# Antibody mutations against a phage head-tail adapter protein

Target, phage head-tail adapter protein: MRFEDRVDLIVQKVAKYNPVTEKKESVEKILPNIPCNSSALSRERVLAEFGEAYKDITVVRFNHELDIIPTHAILRGLRYRVADVRVYRHKTSIYLHEELLSGN

Starting antibody Fv, numbered sequentially along each chain: VH: EVQLVESGGGLVKPGGSLKLSCAASGFTFSDYYMSWVRQSPEKRLEWVATISPDGDRKYYPDSVKGRFTISRDNAKNTLYLQMSSLRSDDTAIYYCTRAVRHSLALDYWGQGTILTVSS VL: DIVVTQSPKFMSTSAGDRVSITCKARQDDESNVNWYQQKPGQSPKLLIYREDDRYTGVPDRFTGSGSGTDFTLTISSVQSEDVADYFCQQEYEYTLTFGAGTKLELK

This is the structural model for those sequences.
């Protein structure tokens, strides 16, 4: 397994209405340029594990445990939501999907 | 303190339906995968259902797929199991369980509720 | 279907002995093997997860390990309070599969 890809991990806190500015505000912390392995999940696994609402899932793998739990990621210039984080012994996989319509 | 309290078990005839509930407290319920696991009279443990923290993803073994539906109400901190087309081999103690973060290992189990399916 | 084979089914031992329980399960980079203890009249309790991580409050005498398809729970010095049923469980692709269990007794 090769770790040739680079991912930015993002922790975005839930947006809250700010009565002073009269808009929702959120804060992001970014850990940039982290080595990873990435691949597309097969269509059979996407359907079985995530269902029909998710067209594509990209798995991003790390050979260690992460210090933070990301909510979003940037991979090859594209922004993703984290659908799941799994730890297998001491390795981490994160499951990325394009954003569904907001509201869940 | 984490607590999981199941309810809704009882005696049902084959082909019948029943809905189990599990009241959760002592943790942020909406952050966790939740599962139902049953234990037969022979003491065998069998996984029945798992639901993602937001409730959007649900997983079942073939033995119950199409007959059982797991659901959750995060506003009420409650987990549910709707069971239909019940059979005698569904007779078991049903446990509400919480998964460890980032794993499906089950770190808290309720006391269980008993389902008996008998003609 | 995933099959998890646990052995032995029964074990009788003396206090202070070292015992091992074996679980044969699928080898996969994206799976975990977990271990539970169930005392008479109680619900199961998590002992070890992710093969070798001891859950909070579990005594140091309990250790987990794995090699290939073989996964082991070891109790380094059995105590009287360790009399229980023990179950392994594999998680794989959001599927959870339990072993048949091992009953541990003291002589």
């Amino acid at each position: 397994m090769r770790f040739e890809d680079r991912v930015d991990l993002i922790v975005q806190k839930v947006a809250k209405y700010n009565p002073v500015t009269e808009k929702k505000e959120s804060v992001e912390k970014i850990l940039p340029n982290i080595p990873c392995n990435s691949s597309a999940l097969s269509r059979e696994r996407v359907l079985a594990e995530f269902g029909e609402a998710y067209k594509d899932i990209t798995v991003v793998r790390f050979n260690h445990e992460l210090d933070i739990i990301p909510t979003h990621a940037i991979l090859r210039g594209l922004r993703y939501r984290v659908a799941d984080v799994r730890v297998y012994r001491h390795k981490t996989s994160i499951y990325l999907h394009e954003e569904l319509l907001s509201g869940n | 303190e984490v607590q999981l309290v199941e309810s809704g078990g009882g005696l049902v005839k084959p082909g019948g339906s029943l809905k189990l509930s599990c009241a959760a407290s002592g943790f942020t319920f909406s952050d966790y995968y939740m599962s139902w696991v049953r234990q037969s009279p022979e003491k065998r443990l069998e996984w029945v259902a798992t639901i993602s923290p937001d409730g959007d993803r649900k997983y079942y073994p073939d033995s119950v797929k199409g007959r059982f539906t797991i659901s959750r109400d995060n506003a009420k901190n409650t987990l549910y199991l709707q069971m239909s087309s019940l059979r005698s081999d569904d007779t078991a103690i049903y446990y509400c369980t919480r998964a460890v973060r980032h794993s499906l290992a089950l770190d808290y189990w309720g006391q269980g509720t008993i389902l008996t399916v008998s003609s | 279907d995933i099959v998890v084979t646990q052995s032995p089914k029964f074990m009788s031992t003396s206090a202070g002995d070292r015992v091992s329980i074996t679980c044969k399960a699928r080898q996969d980079d994206e799976s975990n093997v977990n271990w539970y203890q169930q005392k008479p009249g109680q619900s199961p309790k998590l002992l070890i997860y992710r093969e070798d991580d001891r859950y909070t409050g579990v005594p140091d005498r309990f250790t987990g390990s794995g090699s290939g398809t073989d996964f082991t729970l070891t109790i380094s010095s059995v105590q009287s309070e360790d009399v229980a049923d023990y179950f392994c469980q594999q998680e794989y692709e959001y599927t959870l599969t339990f072993g048949a269990g091992t009953k541990l007794e003291l002589k």

Every structure and every effect on binding described here comes from computation, not from experiment.

## Heavy-chain Y33F

Problem: Heavy-chain Y33, in CDR-H1, rests against target D84 and hydrogen-bonds to it. Does removing its hydroxyl matter?

Solution: The mutation is predicted to be neutral, so the starting design remains the current lead. F33 still touches D84, and a new salt bridge from heavy-chain R57 to that aspartate may offset the lost hydrogen bond.

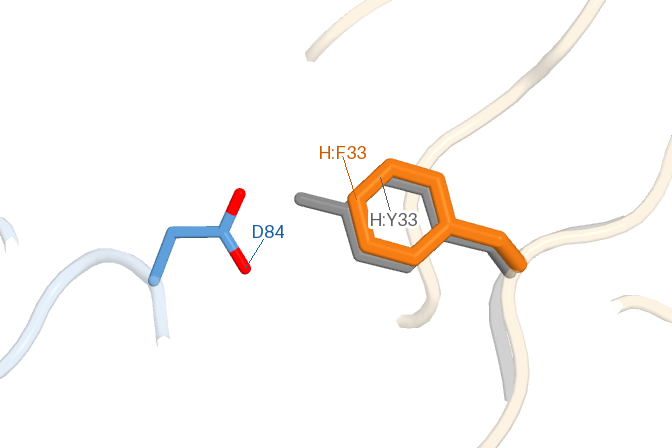
Heavy-chain Y33F beside target D84, with the old side chain gray, the new one orange and target residues blue. The close-ups each come from a single predicted structure, whose polar contacts are dashed; a bond that most other predictions lack is treated as absent in the text.

## Light-chain E30L

Problem: In CDR-L1, light-chain E30 forms salt bridges with target R45 and R61 and touches Y88. Can leucine stand in?

Solution: Leucine is predicted to impair binding. It keeps the Y88 contact but loses the salt bridges, suggesting that the charge matters.

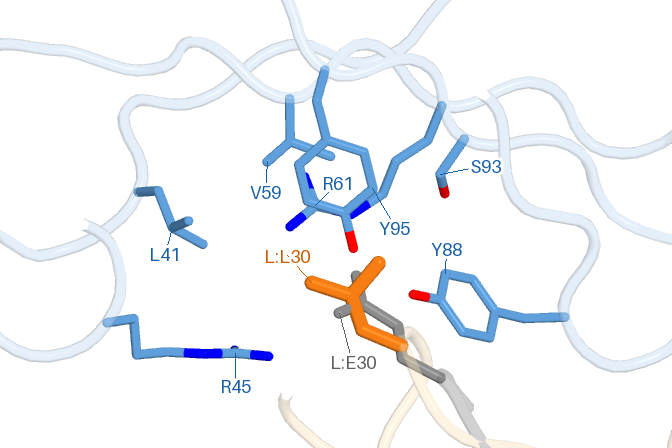
Light-chain E30L near target R45, R61 and Y88.

## Light-chain R50H

Problem: Light-chain R50, in CDR-L2, lies against target V87. How does histidine compare?

Solution: Affinity is expected to stay about the same, and the lead is unchanged. H50 still touches V87, and its backbone hydrogen-bonds to target H90. Nearby changes may cancel out: target R89 loses its salt bridge with light-chain E51 but gains a hydrogen bond with light-chain S31.

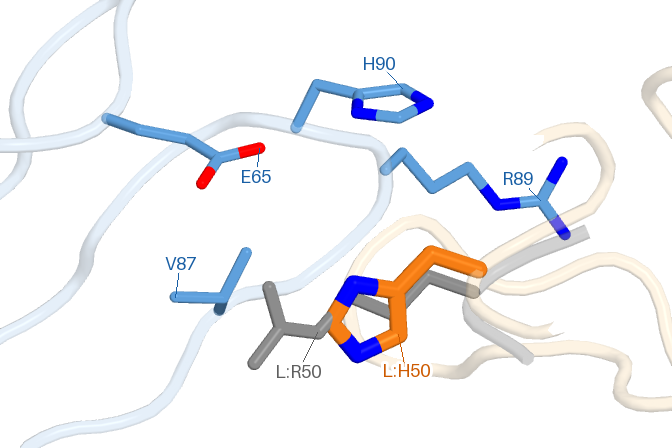
Light-chain R50H with target E65, V87, R89 and H90.

## Heavy-chain Y33N/H102W/L104E and light-chain E91W

Problem: Heavy-chain Y33 contacts target D84. In CDR-H3, H102 touches target I69, V85 and V87, while L104 touches R86, the salt-bridge partner of light-chain E91 in CDR-L3. What happens when all four change?

Solution: This mutant is inferior by the score. Both tryptophans find target contacts, but N33 and E104 make no lasting ones, and the R86 salt bridge disappears. These losses plausibly outweigh the added packing, though no single mutation can be blamed.

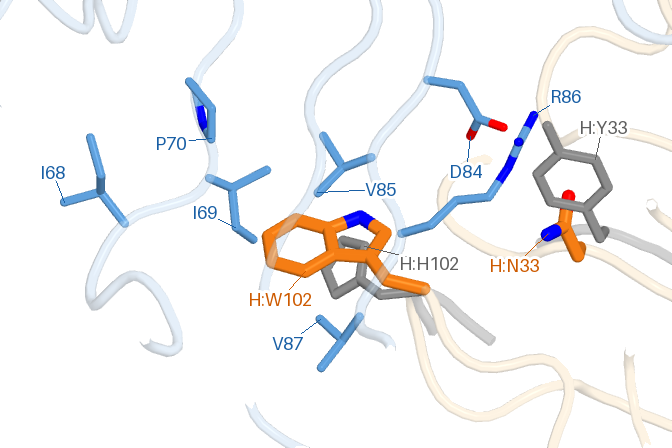
Heavy-chain Y33N/H102W near target I69, D84, V85, R86 and V87.

## Heavy-chain H102M

Problem: Heavy-chain H102 covers target I69, V85 and V87 and hydrogen-bonds to the backbone of both valines. What does methionine do here?

Solution: It is predicted to improve binding, and this mutant becomes the current lead. M102 gives up the V85 hydrogen bond but keeps the packing and the backbone pairing with V87. A flexible, nonpolar side chain probably suits this hydrophobic patch better. Heavy-chain R101 now touches I69 too.

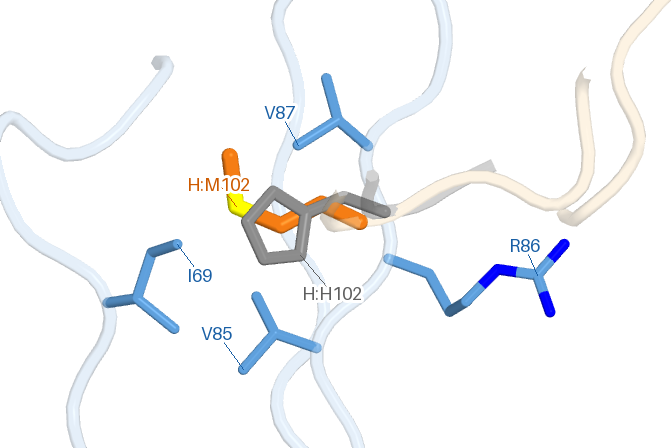
Heavy-chain H102M with target I69, V85, R86 and V87.

## Light-chain Y94G

Problem: Light-chain Y94, in CDR-L3, contacts target E49 and D84, hydrogen-bonding to the latter. Is its side chain dispensable?

Solution: Removing it is expected to reduce affinity. G94 only grazes target E49 and R86, so lost packing is a likely cause, perhaps along with a looser loop.

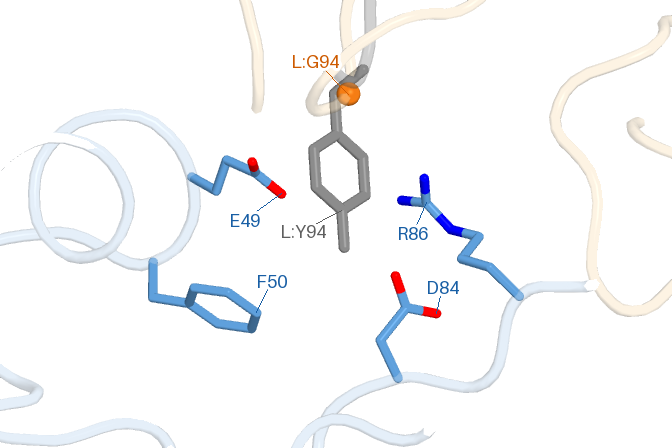
Light-chain Y94G near target E49, D84 and R86.

## Light-chain Y94I

Problem: Suppose the same tyrosine, against target E49 and D84, becomes isoleucine. What then?

Solution: By the model, the mutant is about as likely to bind as the current lead, which stays. I94 loses D84 but holds on to E49, while heavy-chain R57 forms a salt bridge with D84. Some bulk at position 94 seems to matter more than the hydroxyl.

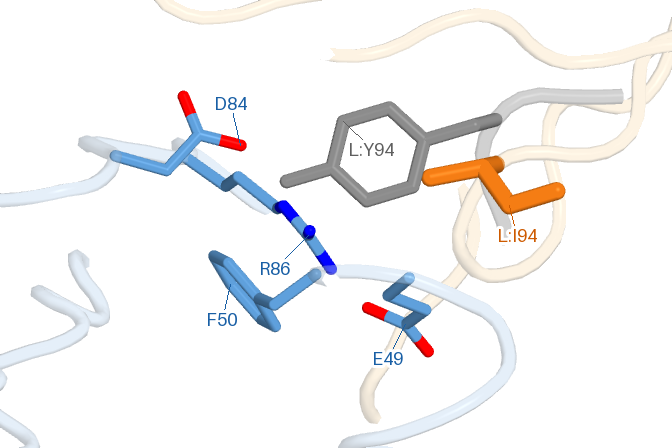
Light-chain Y94I near target E49, D84 and R86.

## Heavy-chain M102D and light-chain D28M/D29M/E51W

Problem: Heavy-chain M102 occupies the hydrophobic patch. Light-chain D28 (CDR-L1) has no stable target partner, while D29 and E51 (CDR-L2) brush target Y88 and R89, respectively. How does this combination fare?

Solution: It is predicted to be strongly deleterious. No reliable bound structure emerges, so new contacts cannot be read. Placing aspartate against nonpolar residues is a plausible cause, but is not tested alone.

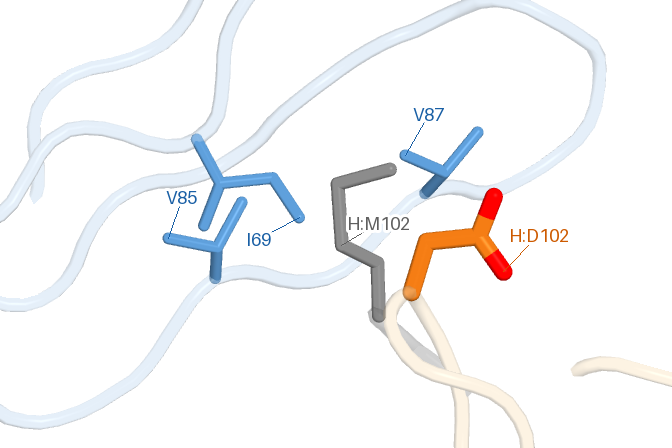
Heavy-chain M102D overlaid on the current lead's pose, near target I69, V85 and V87.

## Light-chain D29Y/N32D/R50N/D52G

Problem: In the light chain's CDR-L1, D29 grazes target Y88, while N32 rests on it and hydrogen-bonds to the V87 backbone. In CDR-L2, R50 pairs with target E65 and touches V87, and D52 brushes H90. What follows from replacing them together?

Solution: The model finds binding far less likely and cannot place the antibody with confidence. Losing the N32 and R50 interactions could be responsible, although this mutant cannot separate the effects.

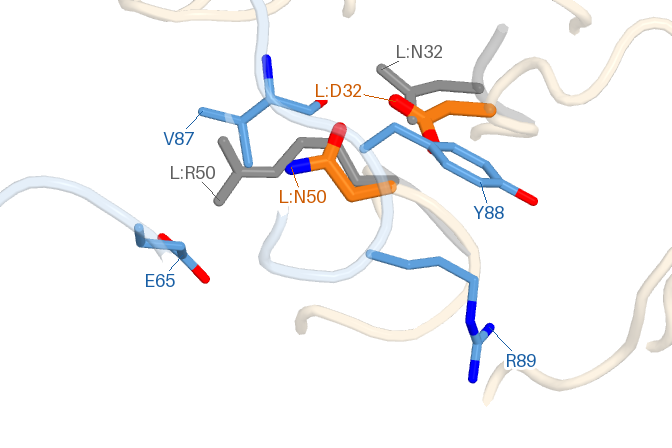
Light-chain N32D/R50N overlaid on the current lead's pose, near target E65, V87 and Y88.

## Heavy-chain R57G/R101L/L104K and light-chain Y94G

Problem: Heavy-chain R57, in CDR-H2, contacts target F50 and A83. Heavy-chain R101 and L104 touch target I69 and R86, respectively, and light-chain Y94 meets target E49 and D84. What is the joint effect?

Solution: Predicted binding is severely impaired, and the antibody shifts on the target. K104 gains a salt bridge with D84 and L101 retains I69, but both glycines make only glancing contact. Removing two large side chains probably contributes, as Y94G was already unfavorable alone.

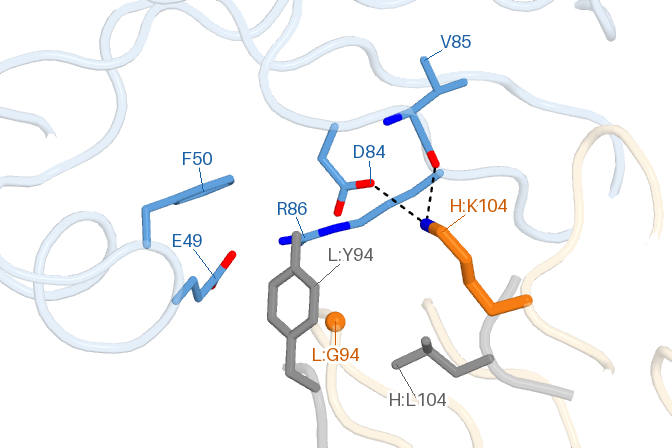
Light-chain Y94G and heavy-chain L104K near target E49, D84, V85 and R86.

## Heavy-chain R57K

Problem: Heavy-chain R57 lies on target F50 and hydrogen-bonds to the A83 backbone. Is lysine equivalent?

Solution: Lysine is expected to reduce affinity. It preserves the charge and the F50 contact but loses the hydrogen bond, which may depend on the reach and shape of arginine's guanidinium group.

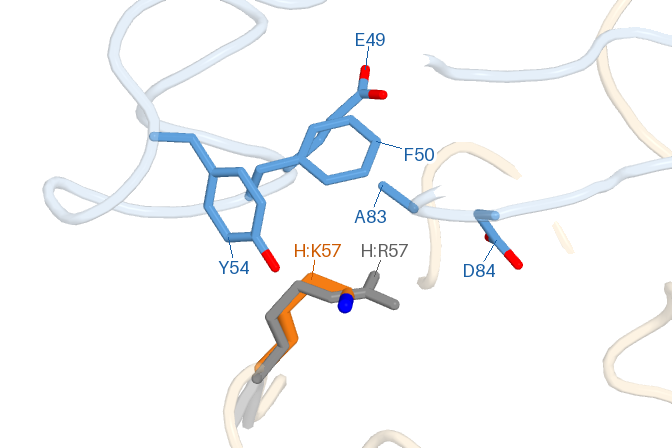
Heavy-chain R57K near target F50, A83 and D84.

## Light-chain N32E

Problem: Light-chain N32 touches target Y88 and hydrogen-bonds to the V87 backbone. How does a longer, acidic side chain compare?

Solution: Glutamate is predicted to be beneficial and joins heavy-chain H102M in the current lead. E32 keeps Y88 but loses the hydrogen bond, while light-chain E91 gains one to Y88. The contacts do not clearly explain the gain, though negative charge may suit nearby target R89.

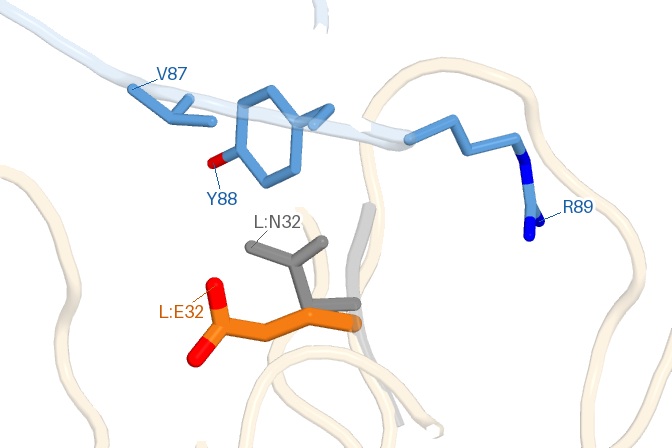
Light-chain N32E with target V87, Y88 and R89.

## Heavy-chain M102F

Problem: Heavy-chain M102 sits against target I69, V85 and V87. Does an aromatic ring suit this patch?

Solution: The mutant is far inferior by the score. F102 retains methionine's contacts and adds target R86, so contacts alone do not explain the drop. A rigid ring may fit less comfortably than a flexible chain.

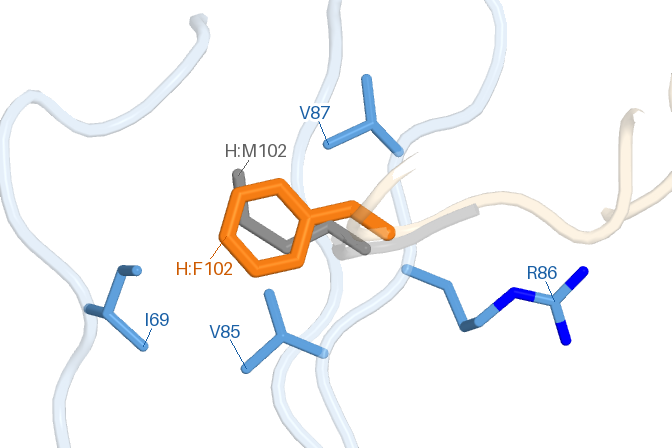
Heavy-chain M102F with target I69, V85, R86 and V87.

## Light-chain R50N

Problem: Light-chain R50 touches target V87 in the current lead. What does asparagine do on its own?

Solution: Expected affinity falls sharply, and the model settles on no dependable complex. Since histidine was tolerated in the starting design, charge alone is an unlikely explanation. Asparagine may be too small and polar to cover V87.

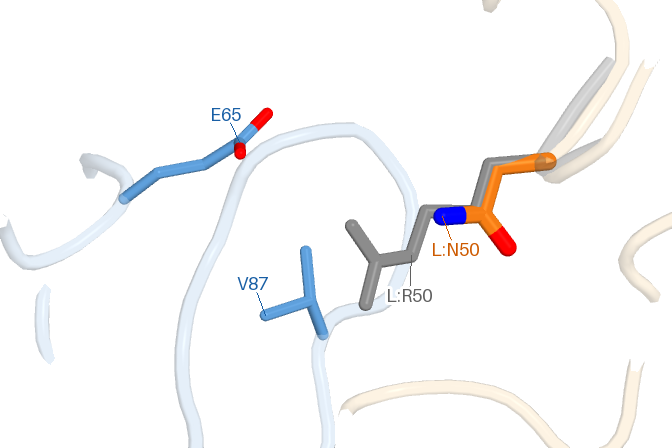
Light-chain R50N overlaid on the current lead's pose, near target E65 and V87.

## Light-chain D28E/E51Y/E93L/Y94L

Problem: Light-chain D28 and E51 only brush target R89. In CDR-L3, E93 sits near the like-charged target E49, while Y94 touches E49 and hydrogen-bonds to D84. What comes of changing all four?

Solution: Together they are expected to enhance affinity, giving a new lead. Y51 lies against target R89 and H90, L94 meets E49 and R86, and the L93 backbone hydrogen-bonds to Y88. E28 remains peripheral. Added packing and reduced repulsion may outweigh the loss of light-chain E91's bonds to R86 and Y88, but the credit belongs to the set.

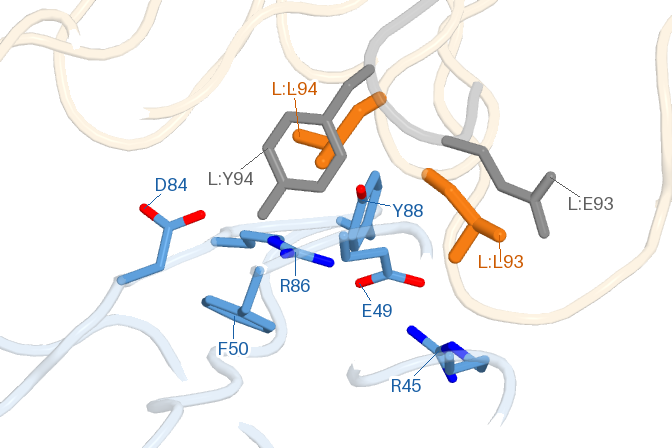
Light-chain E93L/Y94L near target R45, E49, R86 and Y88.

## Light-chain E30W

Problem: Light-chain E30 forms a salt bridge with target R45 and touches Y88. Can tryptophan take its place?

Solution: The mutant is much less likely to bind, by the model, and has no trustworthy bound structure. As with leucine, the lost charge probably hurts, and the large ring may also crowd the site.

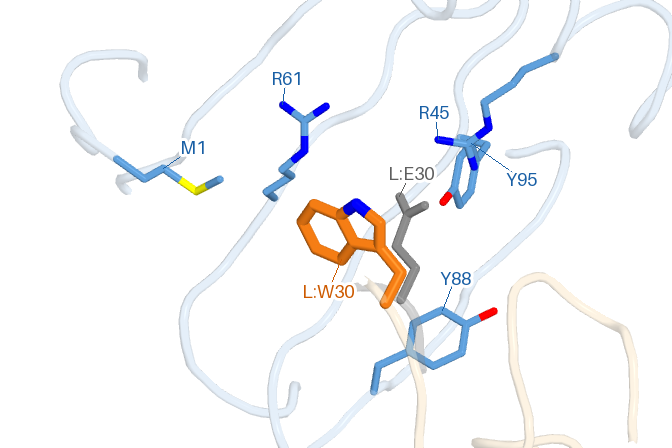
Light-chain E30W overlaid on the current lead's pose, near target R45, R61 and Y88.

## Light-chain R50W/Y51F/D52W/D53F

Problem: Along the light chain's CDR-L2, R50 contacts target E65, V87 and H90, Y51 touches R89 and H90, D52 hydrogen-bonds to H90, and D53 lies near the like-charged E65. How does an all-aromatic stretch fare?

Solution: It is predicted to impair binding greatly, with no reliable placement on the target. Added bulk and the loss of the E65 salt bridge could overwhelm any relief of repulsion, but the individual effects are unknown.

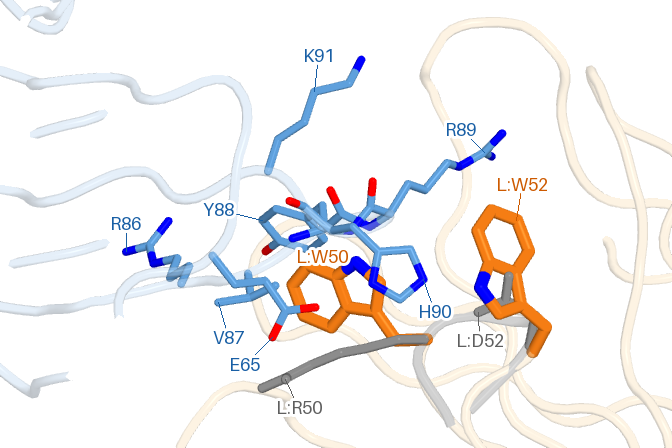
Light-chain R50W/D52W overlaid on the current lead's pose, near target E65, V87 and H90.

## The final design and its lessons

The best design carries heavy-chain H102M and light-chain D28E/N32E/E51Y/E93L/Y94L, and is far superior to the start by the score.

Final sequence: VH: EVQLVESGGGLVKPGGSLKLSCAASGFTFSDYYMSWVRQSPEKRLEWVATISPDGDRKYYPDSVKGRFTISRDNAKNTLYLQMSSLRSDDTAIYYCTRAVRMSLALDYWGQGTILTVSS VL: DIVVTQSPKFMSTSAGDRVSITCKARQEDESEVNWYQQKPGQSPKLLIYRYDDRYTGVPDRFTGSGSGTDFTLTISSVQSEDVADYFCQQEYLLTLTFGAGTKLELK

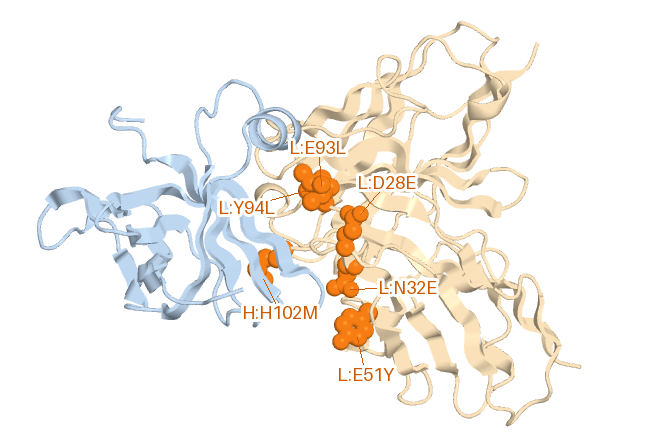
The final complex, with the target pale blue, the antibody pale orange and the mutated side chains as orange spheres.

The predictions favor an antibody that covers target A83 through H90. In the heavy chain, they prefer flexible, nonpolar methionine at 102 against target I69, V85 and V87, and arginine at 57 to reach the A83 backbone.

In the light chain, they favor glutamate at 30 beside target R45, glutamate at 32 near Y88 and R89, and arginine or histidine at 50 over V87. Position 94 appears to need enough bulk to touch target E49. Tyrosine at 51 and leucine at 93 are supported only as part of a combination.

The predictions disfavor phenylalanine at heavy-chain 102, lysine at heavy-chain 57, hydrophobic replacements for light-chain E30, asparagine at light-chain 50, glycine at light-chain 94, and filling CDR-L2 with aromatic rings.